Designing a nanobody against a Pseudogulbenkiania kinase

The surface this nanobody covers lies on a putative deoxynucleotide monophosphate kinase from Pseudogulbenkiania. It is built from helices, a short stretch of strand and the neighbouring loops, and it mixes charged, polar and hydrophobic side chains.

Target sequence: MPELPKVIVLTGRAGSGKSTIAAELVASHGYTVVKFAGPLKSMLRALGLTDAEIEGDLKEKPCALLGWCTPRHAMQTLGTEWGRNLIDTDLWVAAWQHAVRGVLASGGRVVVDDCRFRNELSAAMEMGGVAVRLVRDGAGTTAHVSETGLDAVELPVIINAAAPAAVAGEVLRMAESILETLA

Starting nanobody: QVQLVESGGGVVQTGDSLMLSCTVSGHTSNIYTMGWFRQTPRKQREFVAAIHRLQSAKIYGNSVKGRFTVSRDNAKNMVYLRMNSLKPEDTAVYFCAVSSKIGSDWPDEEEYAYWGQGTQVTVSS

The predicted pose of the binder on its target:
Amino acid sequence: MPELPKVIVLTGRAGSGKSTIAAELVASHGYTVVKFAGPLKSMLRALGLTDAEIEGDLKEKPCALLGWCTPRHAMQTLGTEWGRNLIDTDLWVAAWQHAVRGVLASGGRVVVDDCRFRNELSAAMEMGGVAVRLVRDGAGTTAHVSETGLDAVELPVIINAAAPAAVAGEVLRMAESILETLA
Amino acid sequence: QVQLVESGGGVVQTGDSLMLSCTVSGHTSNIYTMGWFRQTPRKQREFVAAIHRLQSAKIYGNSVKGRFTVSRDNAKNMVYLRMNSLKPEDTAVYFCAVSSKIGSDWPDEEEYAYWGQGTQVTVSS
Repeated sequence: MPELPKVIVLTGRAGSGKSTIAAELVASHGYTVVKFAGPLKSMLRALGLTDAEIEGDLKEKPCALLGWCTPRHAMQTLGTEWGRNLIDTDLWVAAWQHAVRGVLASGGRVVVDDCRFRNELSAAMEMGGVAVRLVRDGAGTTAHVSETGLDAVELPVIINAAAPAAVAGEVLRMAESILETLA
Repeated sequence: QVQLVESGGGVVQTGDSLMLSCTVSGHTSNIYTMGWFRQTPRKQREFVAAIHRLQSAKIYGNSVKGRFTVSRDNAKNMVYLRMNSLKPEDTAVYFCAVSSKIGSDWPDEEEYAYWGQGTQVTVSS
């Protein structure tokens, strides 16, 4: 029985194509995107922010509802200063895992494209998630010498230099190979 | 309720290779991260390498990257450290450690709840 990975984590620097490949997994392979930032963004929707302000081209623009702070600033402070620092370092991870369990319980499969921290990566892999790093052809720079963050973590690498469908296929083949090795 | 036993230490020459092993026993179902640290008498404990139990994601300390390889065998509940191109400054007591904390920060020794007794590695000139 072909066992498509239940949870895929796409990592990589900005511009590596994570959202494009996630969209391809959704469109062609039936995945659901579940983001670590999902619950936080839902809180801002409840406040009254629009999709353009949360996801789109108004994210960087001063917002009257926010006293002329930007939606990006609001998301950063809600996520870090409140959630991680005042409530629990693992708050957003726990919320993400809760959402993922719901999708998996209904027979679905999950892709996440906004993993930024090692605790998020660990949590995803602990749910059976398979992580890969996307690198855009010709876009790589020397990695920061710091051993913090995801750049220092050795993960399987996929060069994003082909059409999205081909790259998504490479992701699935790499993830399947990793799962077979773990078995 | 987790026991760790390191083995494979010893005295070797500069340039040699050595493989350390760590057997993990007891209640292992909640063990997520397996790591290696080392200690010399005059220095703080140094992170060497870690591997996630459920996937082959790995991280290495800067002083060993490219020379050391961490690996695991989940069926045997073992974690390994292969040390190549050994140098006198690699001389230390090497400790195996594991974390049961979900979402742990792998290089941070404070995330590790269970530690072995250590095995001595001595690299002669």

All structures and effects on binding here are computational predictions, not measurements. Residues are numbered sequentially along each chain, not by an antibody scheme. Each variant is built on and compared with the reference, the best design so far, which changes only when a variant beats it. All substitutions are in the nanobody.

Variant 1 changes serine 56 to aspartate and lysine 58 to arginine, both in CDR2. The model cannot place the starting nanobody reliably, so neither old residue has known contacts. The pair is expected to enhance affinity, and the variant becomes the reference. Arg58 forms a backbone-to-backbone hydrogen bond with the target's Glu154, which Asp56 only grazes. That bond does not use the arginine side chain, so it leaves the gain unexplained.

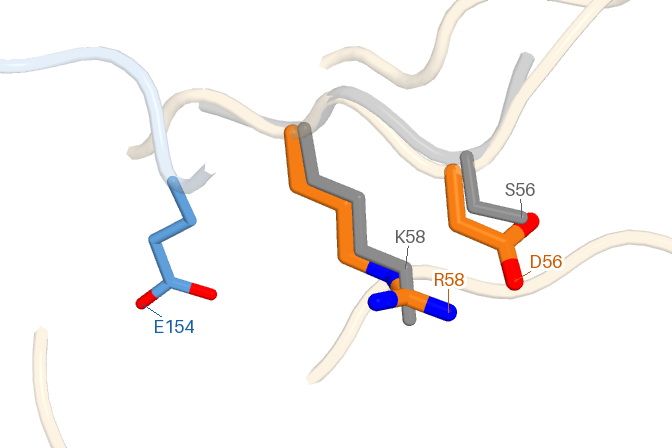
Lysine 58 to arginine and serine 56 to aspartate near Glu154, with old side chains in gray, new ones in orange and target residues in blue. Only one of the repeated predictions is pictured each time, with dashes for its possible hydrogen bonds; the description keeps to bonds found in a majority of the models.

Variant 2 makes three CDR3 substitutions: isoleucine 102 to valine, serine 104 to asparagine and glutamate 111 to aspartate. Ile102 rests against the target's Glu126, Ser104 brushes its Arg118, Asn119 and Ser122, and Glu111 has no lasting contact. The modelled interaction gets stronger, and all three are carried forward. Asn104 gains a hydrogen bond, through backbone, with the target's Ser122, while Val102 makes only glancing contacts and Asp111 stays free. In CDR2, His52 and Leu54 leave the target's Glu126, and Leu54 reaches its Leu182. The new bond may help, but no substitution is isolated.

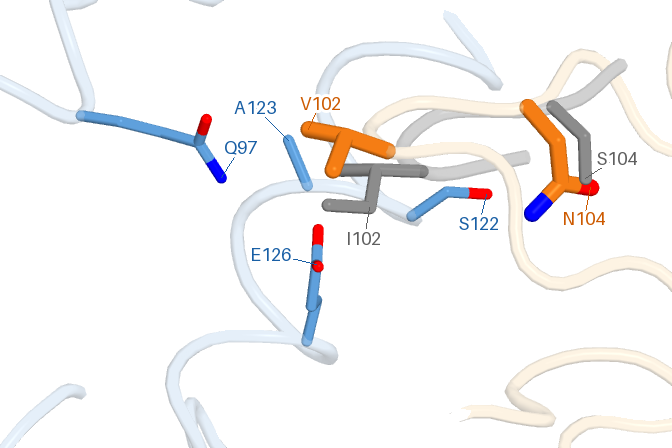
Serine 104 to asparagine and isoleucine 102 to valine, with the target's Gln97, Ser122, Ala123 and Glu126.

Variant 3 changes glutamine 55 to valine and isoleucine 59 to methionine. Gln55 lies against the target's Met125 and Leu182 and hydrogen bonds to its Gly129 backbone, while Ile59 touches its Arg118, Ala152 and Val153. By the model, this variant is much less likely to bind, and it has no reliable placement. Valine is shorter than glutamine and cannot make its side-chain hydrogen bond, a plausible cost, though the methionine may contribute.

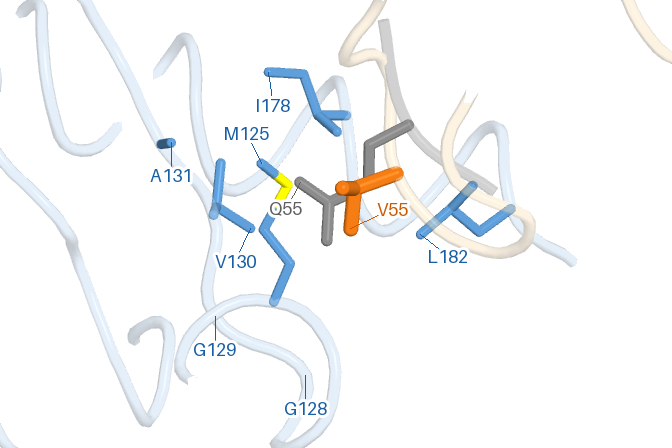
Glutamine 55 to valine, with target residues including Met125, Gly129 and Leu182.

Variant 4 combines tyrosine 32 to lysine, histidine 52 to aspartate and glutamine 55 to tyrosine. Tyr32, in CDR1, leans on the target's Glu126, and His52 and Gln55 both meet its Met125. The result is a far poorer predicted binder that the model cannot position with confidence. Aspartate may be unwelcome beside a hydrophobic methionine and an acidic glutamate, and tyrosine may be too bulky at 55.

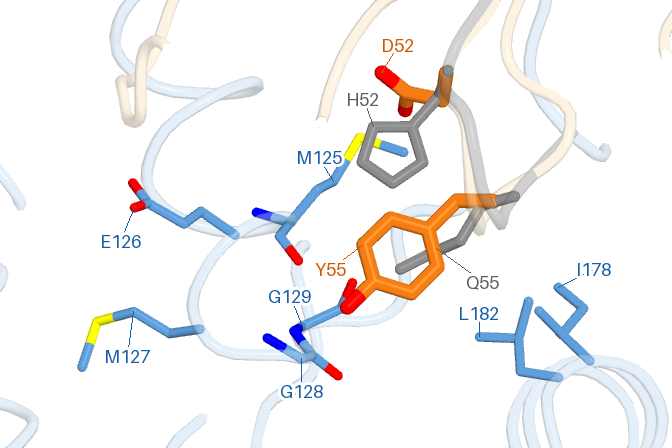
Glutamine 55 to tyrosine and histidine 52 to aspartate, laid onto the reference pose near the target's Met125, Glu126 and Leu182.

Variant 5 changes tyrosine 32 to arginine, serine 99 to glutamate and serine 100 to threonine. Tyr32 touches the target's Glu126, and neither CDR3 serine holds a steady contact. The modelled interaction becomes much stronger, making this the new reference. Arg32 still lies against Glu126 and adds a salt bridge to it, Glu99 forms one with the target's Arg118, and Thr100 stays uninvolved. The nanobody also shifts: His52 hydrogen bonds to the target's Ser122, Leu54 moves from its Leu182 to its Met125, and Gln55 lets go of its Gly129 and Leu182. Matching opposite charges on the same target helix probably drives the gain, though the bridges cannot be credited separately.

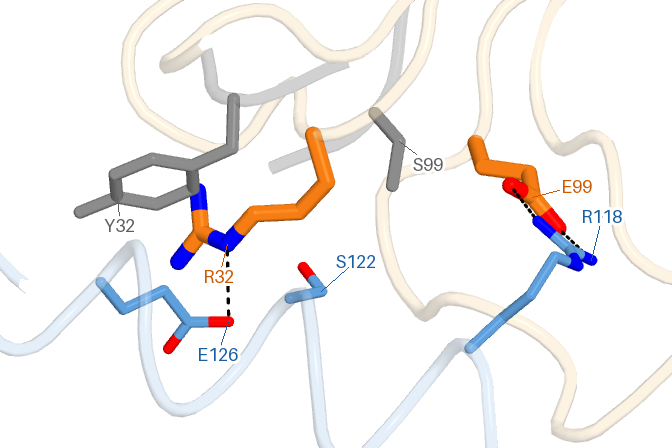
Tyrosine 32 to arginine and serine 99 to glutamate, with the target's Arg118, Ser122 and Glu126.

Variant 6 changes glutamate 99 to serine and glutamate 110 to lysine. Glu99 pairs with the target's Arg118, whereas Glu110 has no regular partner. These substitutions are expected to reduce affinity sharply, so the variant 5 design remains the reference. Neither new residue engages the target, the pose moves, and His52 loses the target's Ser122. The salt bridge may have been holding the nanobody in register, although the charge reversal at 110 could also matter.

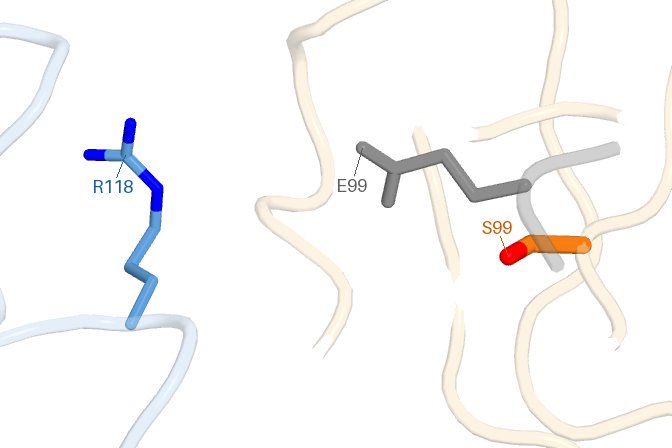
Glutamate 99 to serine, with the target's Arg118.

Variant 7 combines arginine 58 to lysine, glutamate 99 to serine and proline 107 to valine. Arg58 bonds through its backbone to the target's Glu154, while Glu99 and Pro107 both engage its Arg118. The modelled interaction gets much weaker. Lys58 and Val107 preserve their predecessors' contacts, but the bridge from 99 disappears and His52 again leaves the target's Ser122. This repeated pattern points toward Glu99, without isolating it.

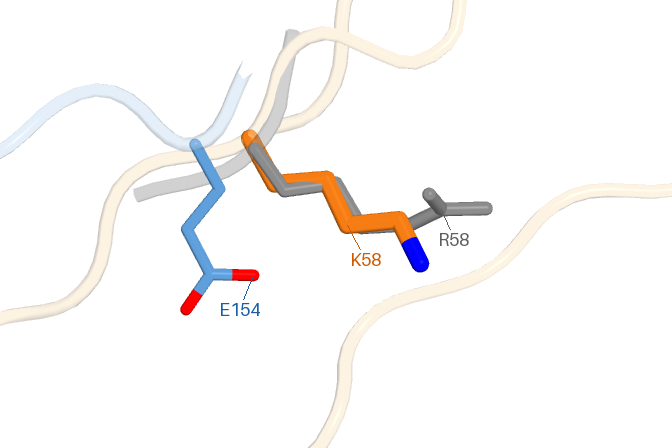
Arginine 58 to lysine, with the target's Glu154.

Variant 8 changes arginine 58 to threonine, valine 102 to serine and aspartate 105 to tyrosine. Arg58 holds the target's Glu154 backbone, Val102 now nestles against its Arg118, Asn119 and Ser122, and Asp105 hydrogen bonds to its Arg118 through backbone. Binding is much less likely, by the model, which finds no dependable pose. Serine offers less surface for packing, and tyrosine removes a negative charge near an arginine, so either could be costly.

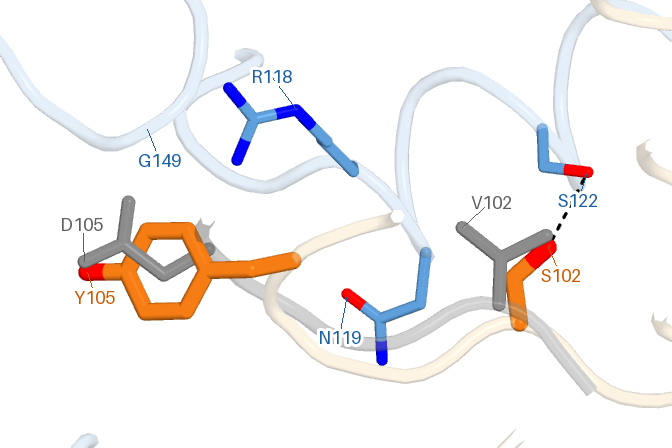
Aspartate 105 to tyrosine and valine 102 to serine, with the target's Arg118, Asn119, Ser122 and Gly149.

Variant 9 brings alanine 57 to tyrosine, glycine 103 to asparagine and aspartate 105 to isoleucine. Ala57 skims the target's Met125 and residues 153 to 155, while Gly103 and Asp105 make backbone hydrogen bonds with its Asn119 and Arg118, respectively. This is a much poorer predicted binder. Tyr57 settles against the target's Met125, Ala131 and Leu155 and bonds to the Ala131 backbone, but Gln55 loses its own bond there. Ile105 keeps the bond to Arg118, Asn103 switches to Arg118, and Asn104 loses its backbone pairing with that residue. The added contacts seem to come at the expense of existing ones, and glycine's flexibility may be needed to shape CDR3.

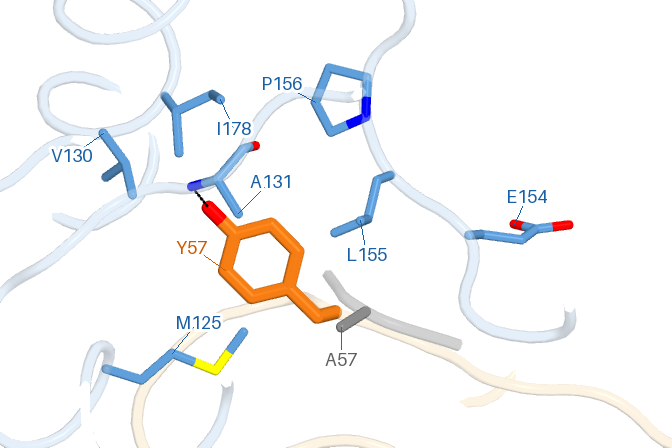
Alanine 57 to tyrosine, with target residues including Met125, Ala131 and Leu155.

Variant 10 changes arginine 32 to leucine, glycine 103 to serine and proline 107 to aspartate. The old residues contact the target's Glu126, Asn119 and Arg118, in that order. A large reduction in affinity is expected, and no trustworthy pose emerges. Leucine cannot form a salt bridge, and replacing both glycine and proline may alter the loop's preferred shape.

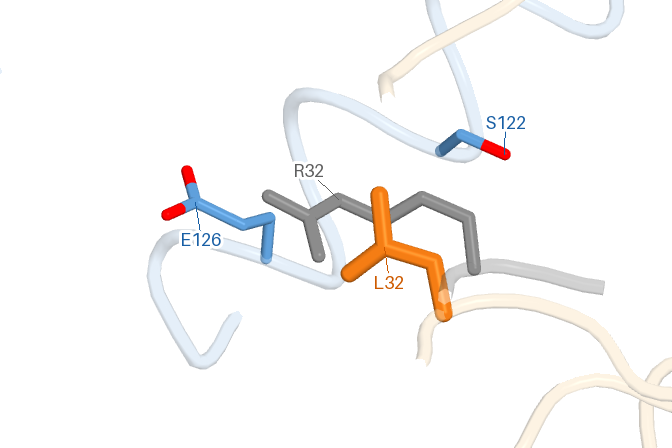
Arginine 32 to leucine, with the target's Ser122 and Glu126.

Variant 11 combines isoleucine 59 to tyrosine, valine 102 to threonine and proline 107 to valine. Ile59 sits on the target's Ala152 and Val153, Val102 on its Arg118, Asn119 and Ser122, and Pro107 on its Arg118. The modelled interaction weakens greatly, leaving the placement uncertain. Three nonpolar contacts are altered at once, so the cause cannot be assigned.

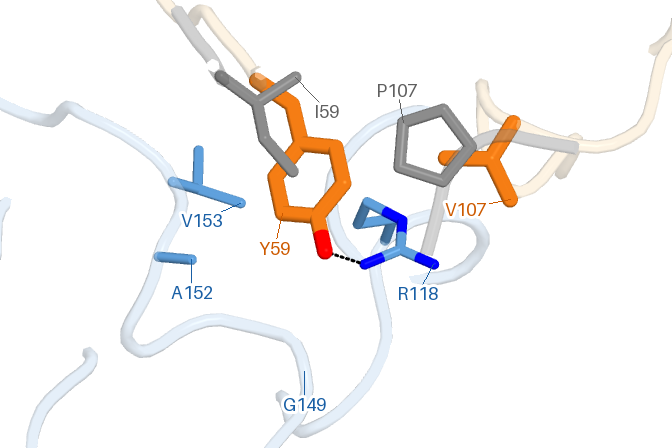
Isoleucine 59 to tyrosine and proline 107 to valine, with the target's Arg118, Gly149, Ala152 and Val153.

Variant 12 pairs isoleucine 59 to tyrosine with valine 102 to glutamate, at the positions covering the target's Ala152 and Val153 and its Arg118, Asn119 and Ser122. The model rates it far less likely to bind. Tyr59 trades Ala152 for Arg118, and Glu102 hydrogen bonds to Ser122 but forms no salt bridge with Arg118. The nanobody's Lys101 loses its bridge to the target's Asp90, which Arg32 picks up, and Gly103 loses the target's Asn119. A charge in this snug spot may disturb the neighbouring loop.

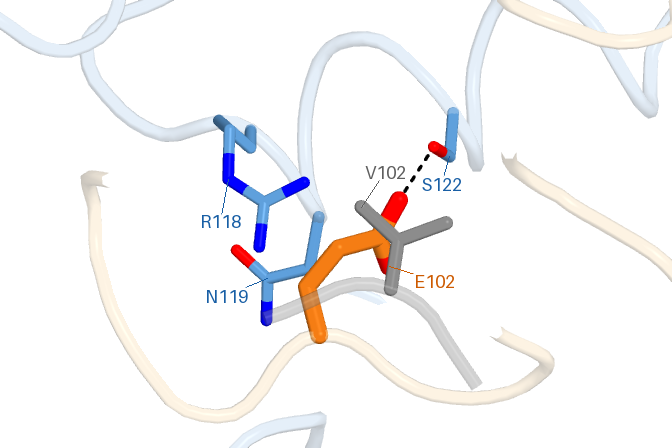
Valine 102 to glutamate, with the target's Arg118, Asn119 and Ser122.

Variant 13 changes leucine 54 to lysine, isoleucine 59 to methionine and valine 102 to serine. Leu54 rests on the target's Met125 and Glu126, Ile59 on its Ala152 and Val153, and Val102 around its Asn119. The set is expected to reduce affinity greatly. Lys54 makes only faint contact, with no bridge to Glu126, while Met59 keeps the old contacts and adds the target's Arg118. Ser102 hydrogen bonds to the target's Ser122 but covers less. Asp111 gains a bridge to Arg118 as Asn104 and Pro107 lose their hold on it. New polar contacts apparently do not repay the lost packing.

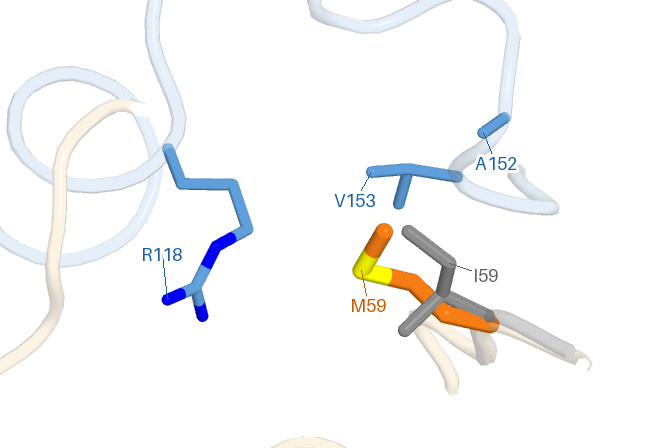
Isoleucine 59 to methionine, with the target's Arg118, Ala152 and Val153.

Variant 14 changes histidine 52 to valine and arginine 58 to tyrosine. His52 hydrogen bonds to the target's Ser122 and presses against it and Met125, while Arg58 pairs with the target's Glu154 backbone. Predicted binding is much poorer. Tyr58 retains that pairing and adds packing, and the nanobody's Lys65 and Asp111 gain salt bridges to the target's Glu154 and Arg118. However, Val52 scarcely reaches Met125, and Pro107 leaves Arg118. The missing histidine ring, which both packs and hydrogen bonds, is the likelier cause.

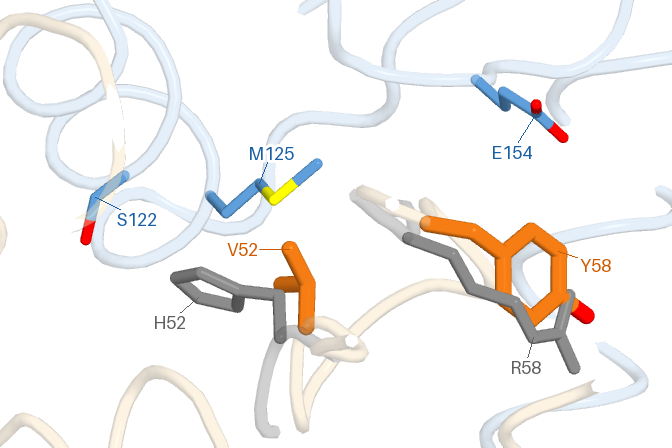
Arginine 58 to tyrosine and histidine 52 to valine, with the target's Ser122, Met125 and Glu154.

Variant 15 combines arginine 32 to tyrosine, arginine 58 to phenylalanine and proline 107 to alanine. These residues meet the target's Glu126, Glu154 and Arg118, respectively. The modelled interaction is far weaker, with no convincing pose. Losing the Glu126 bridge is a reasonable suspect, but earlier references did dock with Tyr32, so the other substitutions probably contribute.

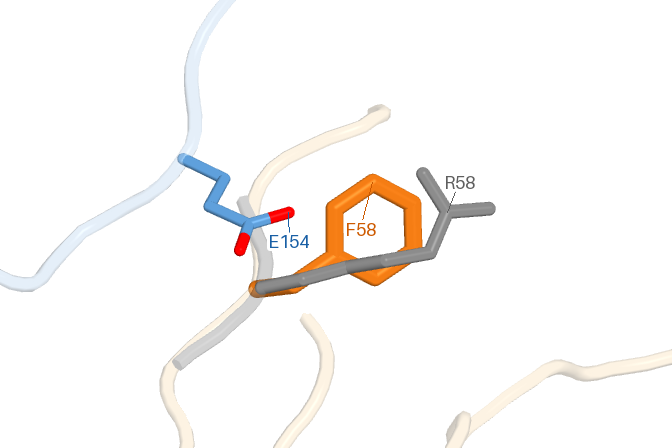
Arginine 58 to phenylalanine, with the target's Glu154.

The best design overall is variant 5, which carries the substitutions of variants 1, 2 and 5. It is a far better predicted binder than the start, and its interface is modelled with confidence.

Final nanobody: QVQLVESGGGVVQTGDSLMLSCTVSGHTSNIRTMGWFRQTPRKQREFVAAIHRLQDARIYGNSVKGRFTVSRDNAKNMVYLRMNSLKPEDTAVYFCAVETKVGNDWPDEEDYAYWGQGTQVTVSS

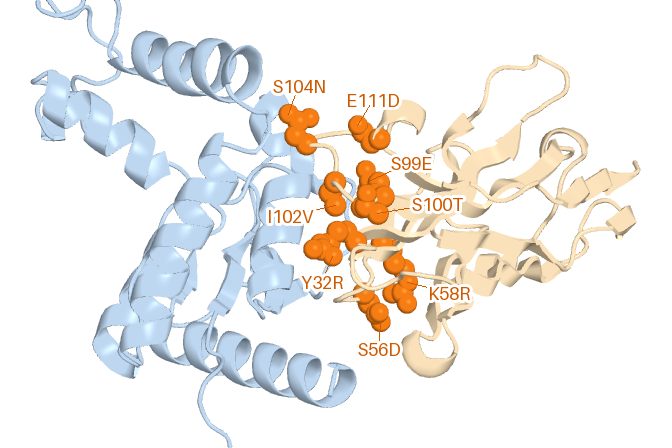
The final complex, with the target in pale blue, the nanobody in pale orange and side chains that differ from the start as orange spheres.

The predictions favor a binder that complements this target's charges: Arg32 opposite the target's Glu126, Glu99 opposite its Arg118, and Lys101 opposite its Asp90. In CDR3 they favor compact, nonpolar Val102 and Pro107, with Gly103, Asn104 and Asp105 making backbone hydrogen bonds to the target's Asn119 and Arg118. In CDR2 they favor His52 at the target's Ser122, hydrophobic Leu54 at its Met125, the Gln55 amide at its Ala131 backbone, and aliphatic Ile59 at its Ala152 and Val153. Position 58 holds the target's Glu154 through its backbone, so its side-chain needs are less clear.

Because substitutions always came in groups, these preferences remain inferences. The predictions argue against removing the paired charges, putting polar residues at 54 or 102, replacing Gly103, or adding aromatic bulk in CDR2 that gains contacts while displacing established ones.